Q: The target is a WXG100 family type VII secretion target from Streptomyces.

Target sequence: MADPELQELSKRATQLRSLADHIDGLADSPHKYATTTMKKWAGPHADHTRGELKKWQTKCHDVAEELRKEARECDKTVKEAKKP

Starting minibinder sequence: EEEEDLSKETWKKGSKILRKFLKRLGKEFKRVMKEIIFLLSSSSDDSDDDSSSGSSSSDETSSRIVWRFEDFDDMLDELIKPFDRASEELEEA

Backbone model:
Amino acid sequence: MADPELQELSKRATQLRSLADHIDGLADSPHKYATTTMKKWAGPHADHTRGELKKWQTKCHDVAEELRKEARECDKTVKEAKKP
Amino acid sequence: EEEEDLSKETWKKGSKILRKFLKRLGKEFKRVMKEIIFLLSSSSDDSDDDSSSGSSSSDETSSRIVWRFEDFDDMLDELIKPFDRASEELEEA
Repeated sequence: MADPELQELSKRATQLRSLADHIDGLADSPHKYATTTMKKWAGPHADHTRGELKKWQTKCHDVAEELRKEARECDKTVKEAKKP
Repeated sequence: EEEEDLSKETWKKGSKILRKFLKRLGKEFKRVMKEIIFLLSSSSDDSDDDSSSGSSSSDETSSRIVWRFEDFDDMLDELIKPFDRASEELEEA
């Protein structure tokens, strides 16, 4: 149970989830800023920028999901190592 | 709806603020990306320990993530370029 390798794997899962949450926050912040704080910024340039930020947000969410999948794989490996 | 009257000043200020925000976010994003790559790389290169964490699925995920981050860097540069031009015009006094 306190196997150093299993502890390291569990720690990695936690770190991966933390990084995924951080990326989500980074990706969400610019889009939210452009659509709320700068909502009155108008014109074709403003609309284009909001569109590009949404694309960036979507790609970042994809990466965060991949990290969460990896974290789940780590957790599963730890659980399976405990089973007889 | 006098947004046009304020629009020039709001556009200049908003564009400049957003550009600075994006540059800072890009740096933070690259730093986080480096941490992710380091974390995934350090744990599972063909390491010897064939006993436990010798799984190579992390390596494939790490490679995929690196390729996607290269796309992000390019996208971020494309986002910033128009603001760089606008910023130079505003600096002109």

A: All the structures and binding effects described here are computed predictions, not laboratory measurements.

Q: What does F29L, in the binder's first helix, do?

A: Predicted affinity is essentially unchanged. The swap trades an aromatic ring for a smaller hydrophobic side chain, but neither version can be placed reliably on the target, so there are no contacts to compare. The starting design remains the running best.

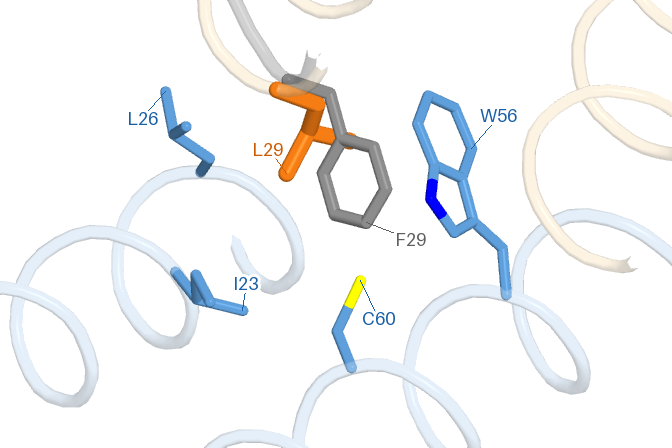
F29L near the target's Ile23, Leu26, Trp56 and Cys60, with the old side chain gray, the new one orange and target residues blue. Dashes in these pictures mark polar contacts in a single prediction; the description keeps to bonds found in a majority of the models.

Q: And F21Y+I36L, in the same helix?

A: The pair is predicted to be tolerated, with no gain, and is not kept. Both swaps are conservative, one adding a hydroxyl and the other moving a branch point, and the binder's position stays uncertain.

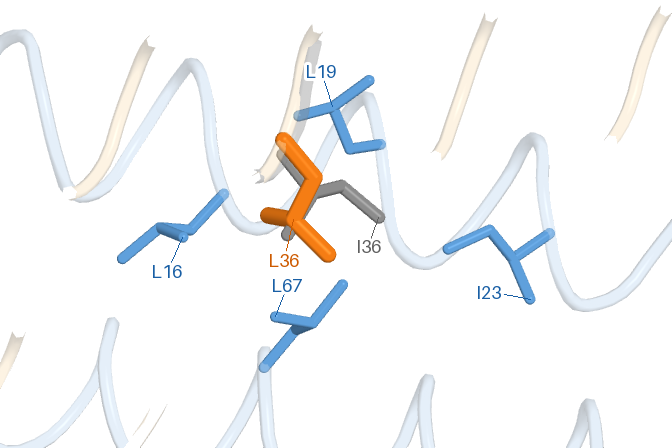
I36L with the target's Leu16, Leu19, Ile23 and Leu67.

Q: What about S53E in the binder's loop and F83Y in its third helix?

A: S53E+F83Y leaves predicted affinity about level. With an extra charge and an extra hydroxyl, the binder still has no dependable placement, so the starting design stays.

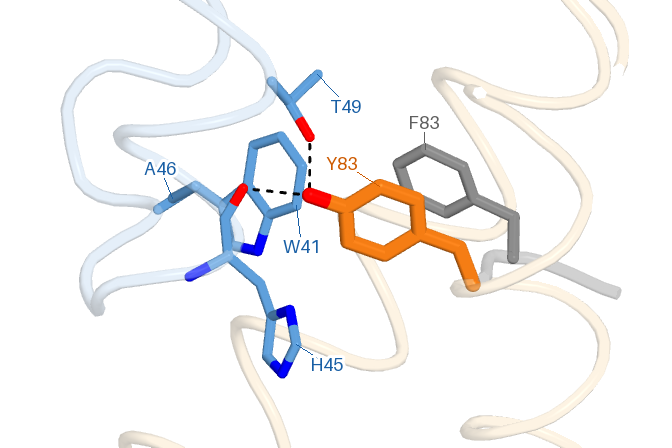
F83Y with the target's Trp41, His45 and Thr49.

Q: How does W11L, in the first helix, compare?

A: Predicted affinity is higher. The binder now adopts a credible pose, with its Leu11 against Trp41 in a target loop. A compact hydrophobic side chain may fit beside that large ring more easily than another tryptophan. This mutant becomes the running best.

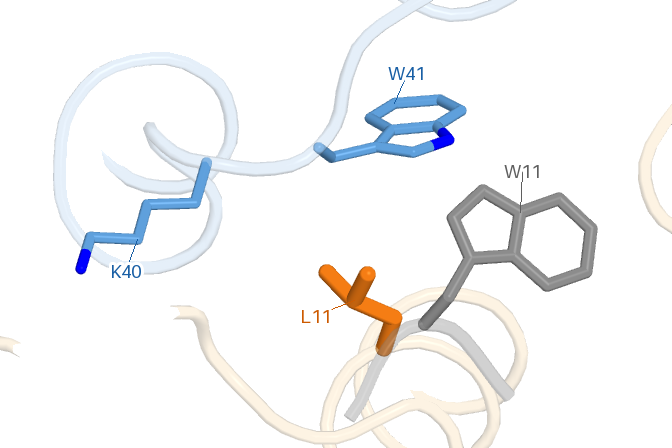
W11L by the target's Lys40 and Trp41, with the old binder overlaid on the new pose.

Q: What happens with E3D+F29R, both in the first helix?

A: Predicted affinity hardly moves. The binder's Glu3 only grazes the target's Lys40, and Asp3 makes no lasting contact. Phe29 rests on the target's Ile23, Trp56 and Cys60, a nonpolar patch that Arg29 abandons, merely brushing target Leu26. New contacts may compensate, including binder Phe69 on target Ile23 and a hydrogen bond from binder Ser43 to target Arg12. Neither swap is kept.

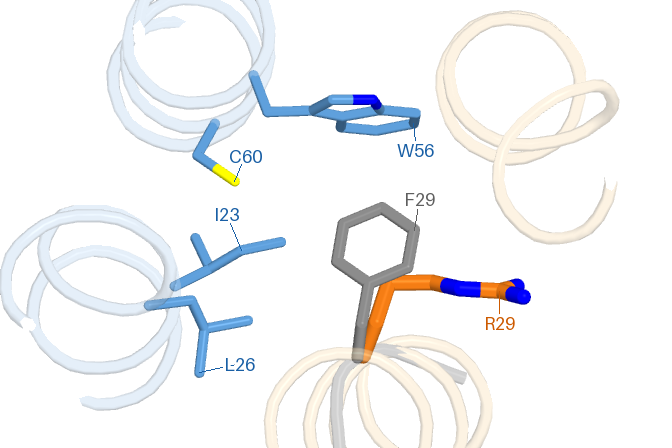
F29R with the target's Ile23, Leu26, Trp56 and Cys60.

Q: And G14N in the first helix with P82L in the third?

A: G14N+P82L is predicted to be neutral. The binder's Asn14 lies against the target's Tyr33 and Met38, which Gly14 scarcely reaches, while Leu82 meets target His48 and Glu52 instead of Pro82's partner, His45. Other contacts come and go, with binder Phe72 leaving target Trp56 and binder Leu79 arriving there, so gains and losses may cancel. The running best stands.

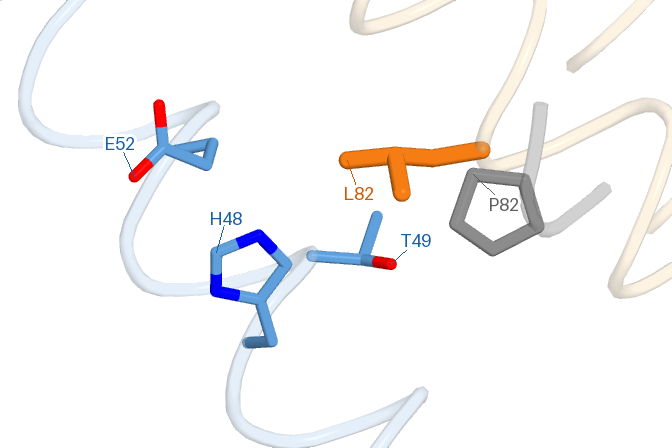
P82L by the target's His48, Thr49 and Glu52, with the old binder overlaid on the new pose.

Q: What is the effect of V32W+F83A?

A: It is predicted to weaken binding, and the pose becomes unreliable. In the running best, first-helix Val32 sits on the target's His22 and Leu26, and Phe83 on the target's Trp41, His45 and Thr49. Tryptophan may crowd one site or alanine underfill the other, but their effects cannot be separated. Both are dropped.

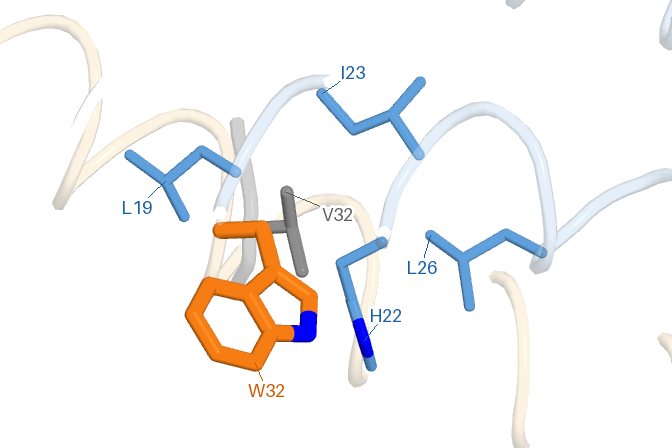
V32W with the target's Leu19, His22, Ile23 and Leu26.

Q: How about L6E, near the binder's N-terminus?

A: There is no appreciable change in predicted affinity. The binder's Leu6 leans on the target's Lys40, whereas Glu6 finds no steady partner despite being opposite in charge to that lysine. The contact appears dispensable, and the swap is not kept.

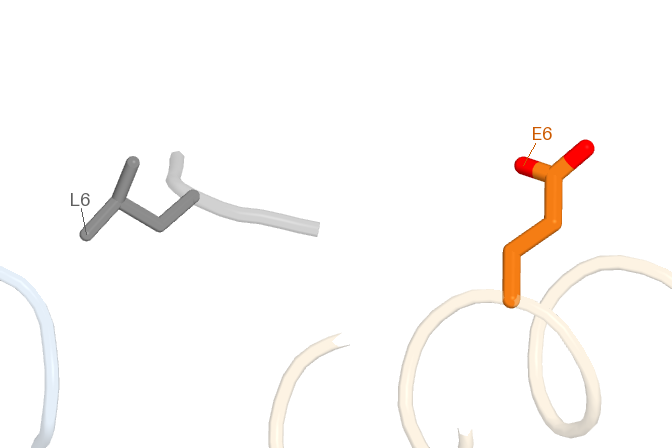
L6E, with no target residue close enough to be drawn.

Q: What comes of E28W+E35T, in the first helix?

A: Predicted affinity decreases, and the binder can no longer be placed with confidence. Its Glu28 originally lies against the target's Leu26, and Glu35 just reaches target Leu19. The bulk of tryptophan or threonine's poorer fit in a helix could be responsible, though no contacts remain to decide. The pair is discarded.

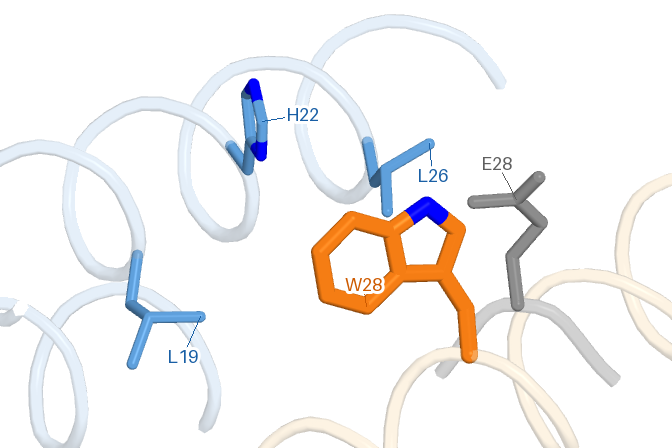
E28W with the target's Leu19, His22 and Leu26.

Q: And F21Q in the first helix with F72I in the third?

A: Predicted affinity is much higher for F21Q+F72I. The binder's Gln21 keeps Phe21's contacts with target Pro30 and Tyr33 but loses Ser29, and Ile72 stays on target Trp56 as Phe72 does. Binder Leu18 gains target Pro30 and Ala34, and binder Phe29 gains target Leu26. Slimmer side chains may let the helices settle better, though neither swap can be credited alone. This is the new running best.

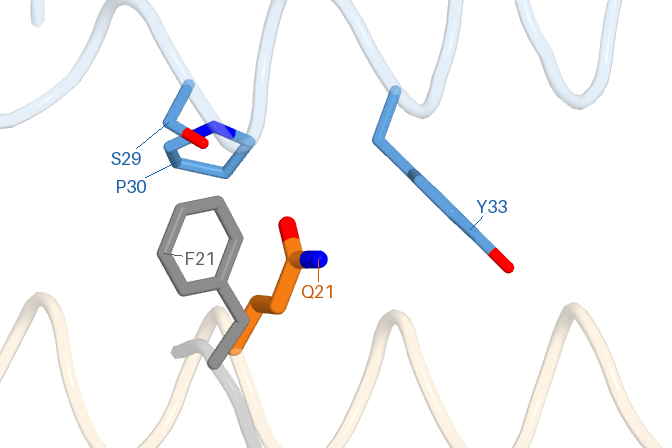
F21Q with the target's Ser29, Pro30 and Tyr33.

Q: How does R68T+P82L, in the third helix, fare?

A: The combination is predicted to be damaging. The binder's Arg68 lies against the target's Asp62, while the short, uncharged Thr68 touches Val63 instead. Leu82 leaves target His45 for His48, Thr49 and Glu52, and the hydrogen bond from binder Ser43 to target Arg12 disappears. Removing a positive charge beside an acidic residue is one plausible cost. Neither swap carries forward.

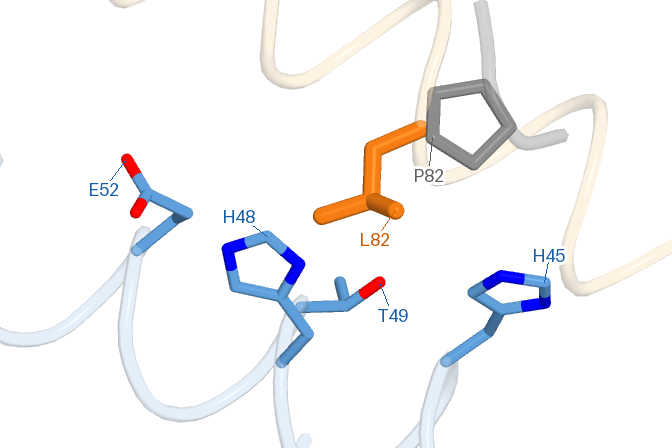
P82L with the target's His45, His48, Thr49 and Glu52.

Q: What about Q21G together with the loop swap S43A?

A: Predicted affinity is lower with Q21G+S43A. Without a side chain, the binder's Gly21 gives up target Pro30 and Tyr33, and glycine also tends to destabilize helices. Ala43 still touches the target's Arg12 but lacks Ser43's hydrogen bond to it. Either loss could matter, and the running best is retained.

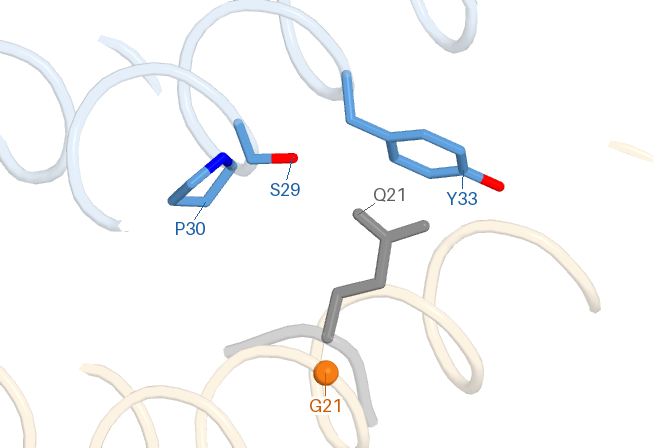
Q21G with the target's Ser29, Pro30 and Tyr33.

Q: And I65S+F83Y, both in the third helix?

A: Predicted affinity falls sharply, and no trustworthy pose remains. The binder's Ile65 normally contacts the target's Val63 and Glu66, and Phe83 its Trp41, His45 and Thr49. Serine removes hydrophobic surface, while tyrosine may push a hydroxyl into a tight space. The earlier neutral F83Y mutant had no reliable pose to lose, so it cannot clear tyrosine. Both swaps are dropped.

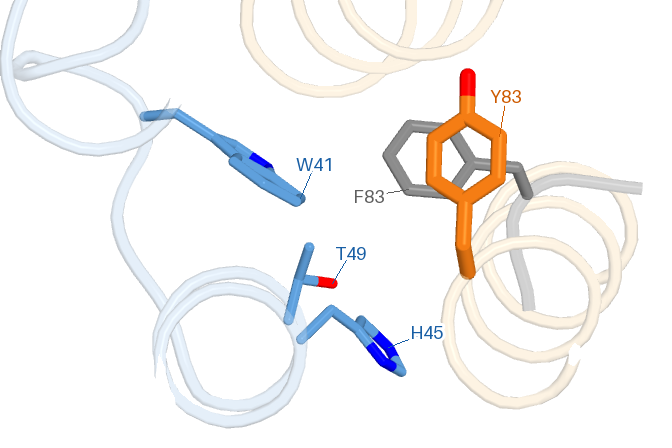
F83Y with the target's Trp41, His45 and Thr49.

Q: What does G14D do?

A: It is predicted to strengthen binding. Where the binder's Gly14 makes only glancing contact, Asp14 packs against the target's Tyr33 and Met38 and hydrogen-bonds to Tyr33. Asparagine made the same packing contacts without that bond in a neutral double mutant, so the carboxylate's pairing with tyrosine may be what counts. G14D joins the running best.

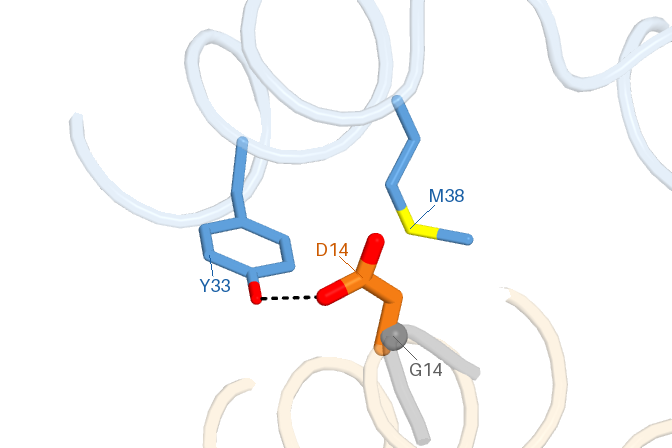
G14D with the target's Tyr33 and Met38.

Q: And P82L by itself?

A: Predicted affinity increases. The binder's Pro82 contacts only the target's His45, whereas Leu82 keeps it, adds a backbone hydrogen bond to it, and extends to His48, Thr49 and Glu52. Binder Gln21 also gains a hydrogen bond to target Ser29. Leucine probably offers both more reach and a more regular helix. In the earlier P82L mutants it missed His45, so the benefit may depend on the surrounding sequence. The swap is kept.

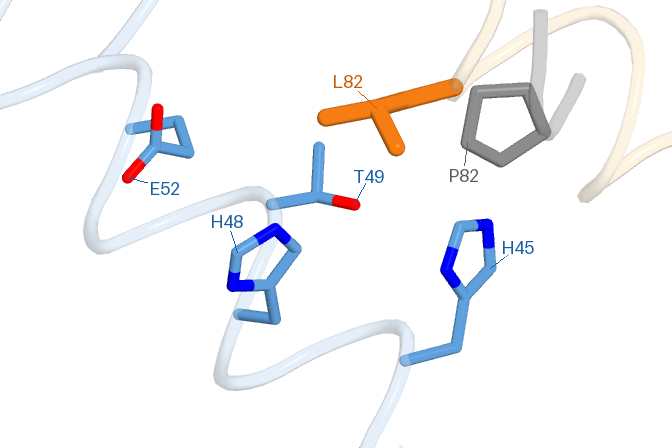
P82L with the target's His45, His48, Thr49 and Glu52.

Q: What follows from S58L+F83L, in the third helix?

A: The pair is predicted to be advantageous. Binder position 58 has no persistent target contact either way. Phe83 by now touches the target's Met38, Trp41, Thr49 and Leu53, while Leu83 only skims Trp41 and Thr49. A new salt bridge from binder Arg64 to target Glu70 may help, but the contacts at the swapped positions do not explain the gain. Both enter the running best.

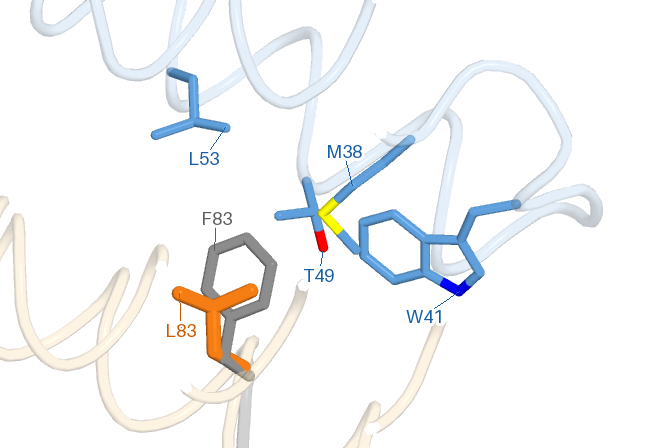
F83L with the target's Met38, Trp41, Thr49 and Leu53.

Q: And L25F in the first helix with M75E in the third?

A: L25F+M75E lowers predicted affinity. The binder's Phe25 keeps Leu25's contacts with target Leu26 and Pro30 but exchanges Trp56 for Ser29. Met75 stretches across the target's Glu52, Lys55, Trp56 and Lys59. Glu75 holds on to Trp56 and forms a salt bridge with Lys59, yet sits close to the like-charged Glu52. Repulsion and lost packing may outweigh that bridge, and the mutant is set aside.

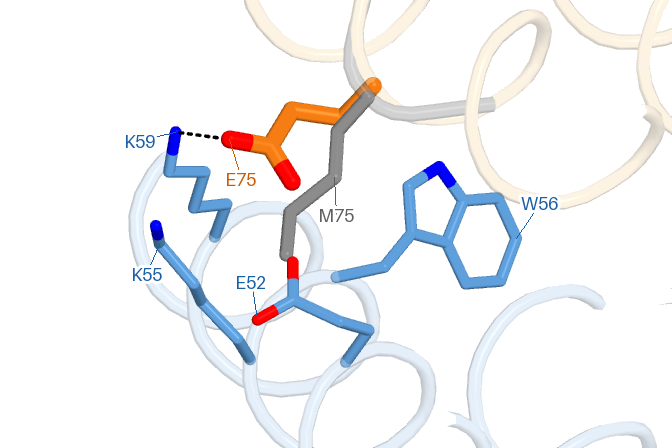
M75E with the target's Glu52, Lys55, Trp56 and Lys59.

Q: Which design comes out best overall?

A: The one carrying W11L+G14D+F21Q+S58L+F72I+P82L+F83L. Its predicted affinity is far higher than the start's, and its interface is modelled with confidence.

Final sequence: EEEEDLSKETLKKDSKILRKQLKRLGKEFKRVMKEIIFLLSSSSDDSDDDSSSGSSSLDETSSRIVWRFEDIDDMLDELIKLLDRASEELEEA

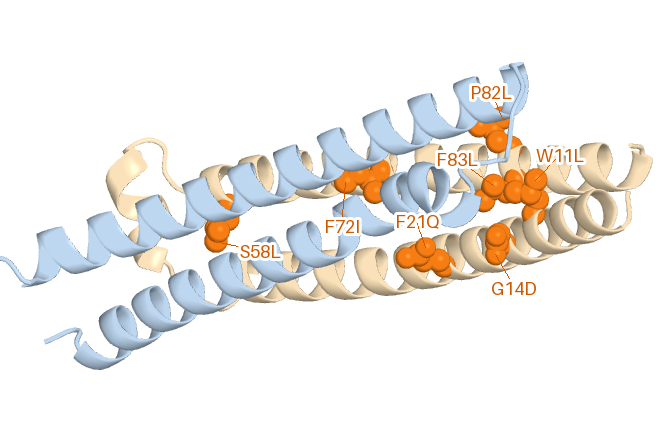
The whole final complex, with the target pale blue, the binder pale orange and side chains that differ from the start as orange spheres.

Q: What does this target want from a binder?

A: The predictions favor two helices laid along the target, with mostly medium-sized hydrophobic side chains. On the binder's first helix, Leu11 meets target Trp41, Leu25 covers target Leu26, Pro30 and Trp56, and Val32 meets target Leu19 and Ile23. On the third, Ile72, Met75 and Leu79 gather around target Trp56, while Leu82 spans target His45 to Glu52.

They also favor polar groups with matching partners: binder Asp14 with target Tyr33, Gln21 with target Ser29, and Arg64 and Arg68 by the target's acidic Glu66 and Glu70. Binder positions 3 and 6 appear to matter little, and even Phe29 can be replaced without a clear predicted cost.

Tryptophan at binder position 11 is disfavored. The other cautions come from paired swaps and are less certain: avoid large aromatics at binder positions 25, 28 and 32, very short side chains at 21, 65 and 68, alanine or tyrosine at 83, and a negative charge at 75 beside the target's Glu52.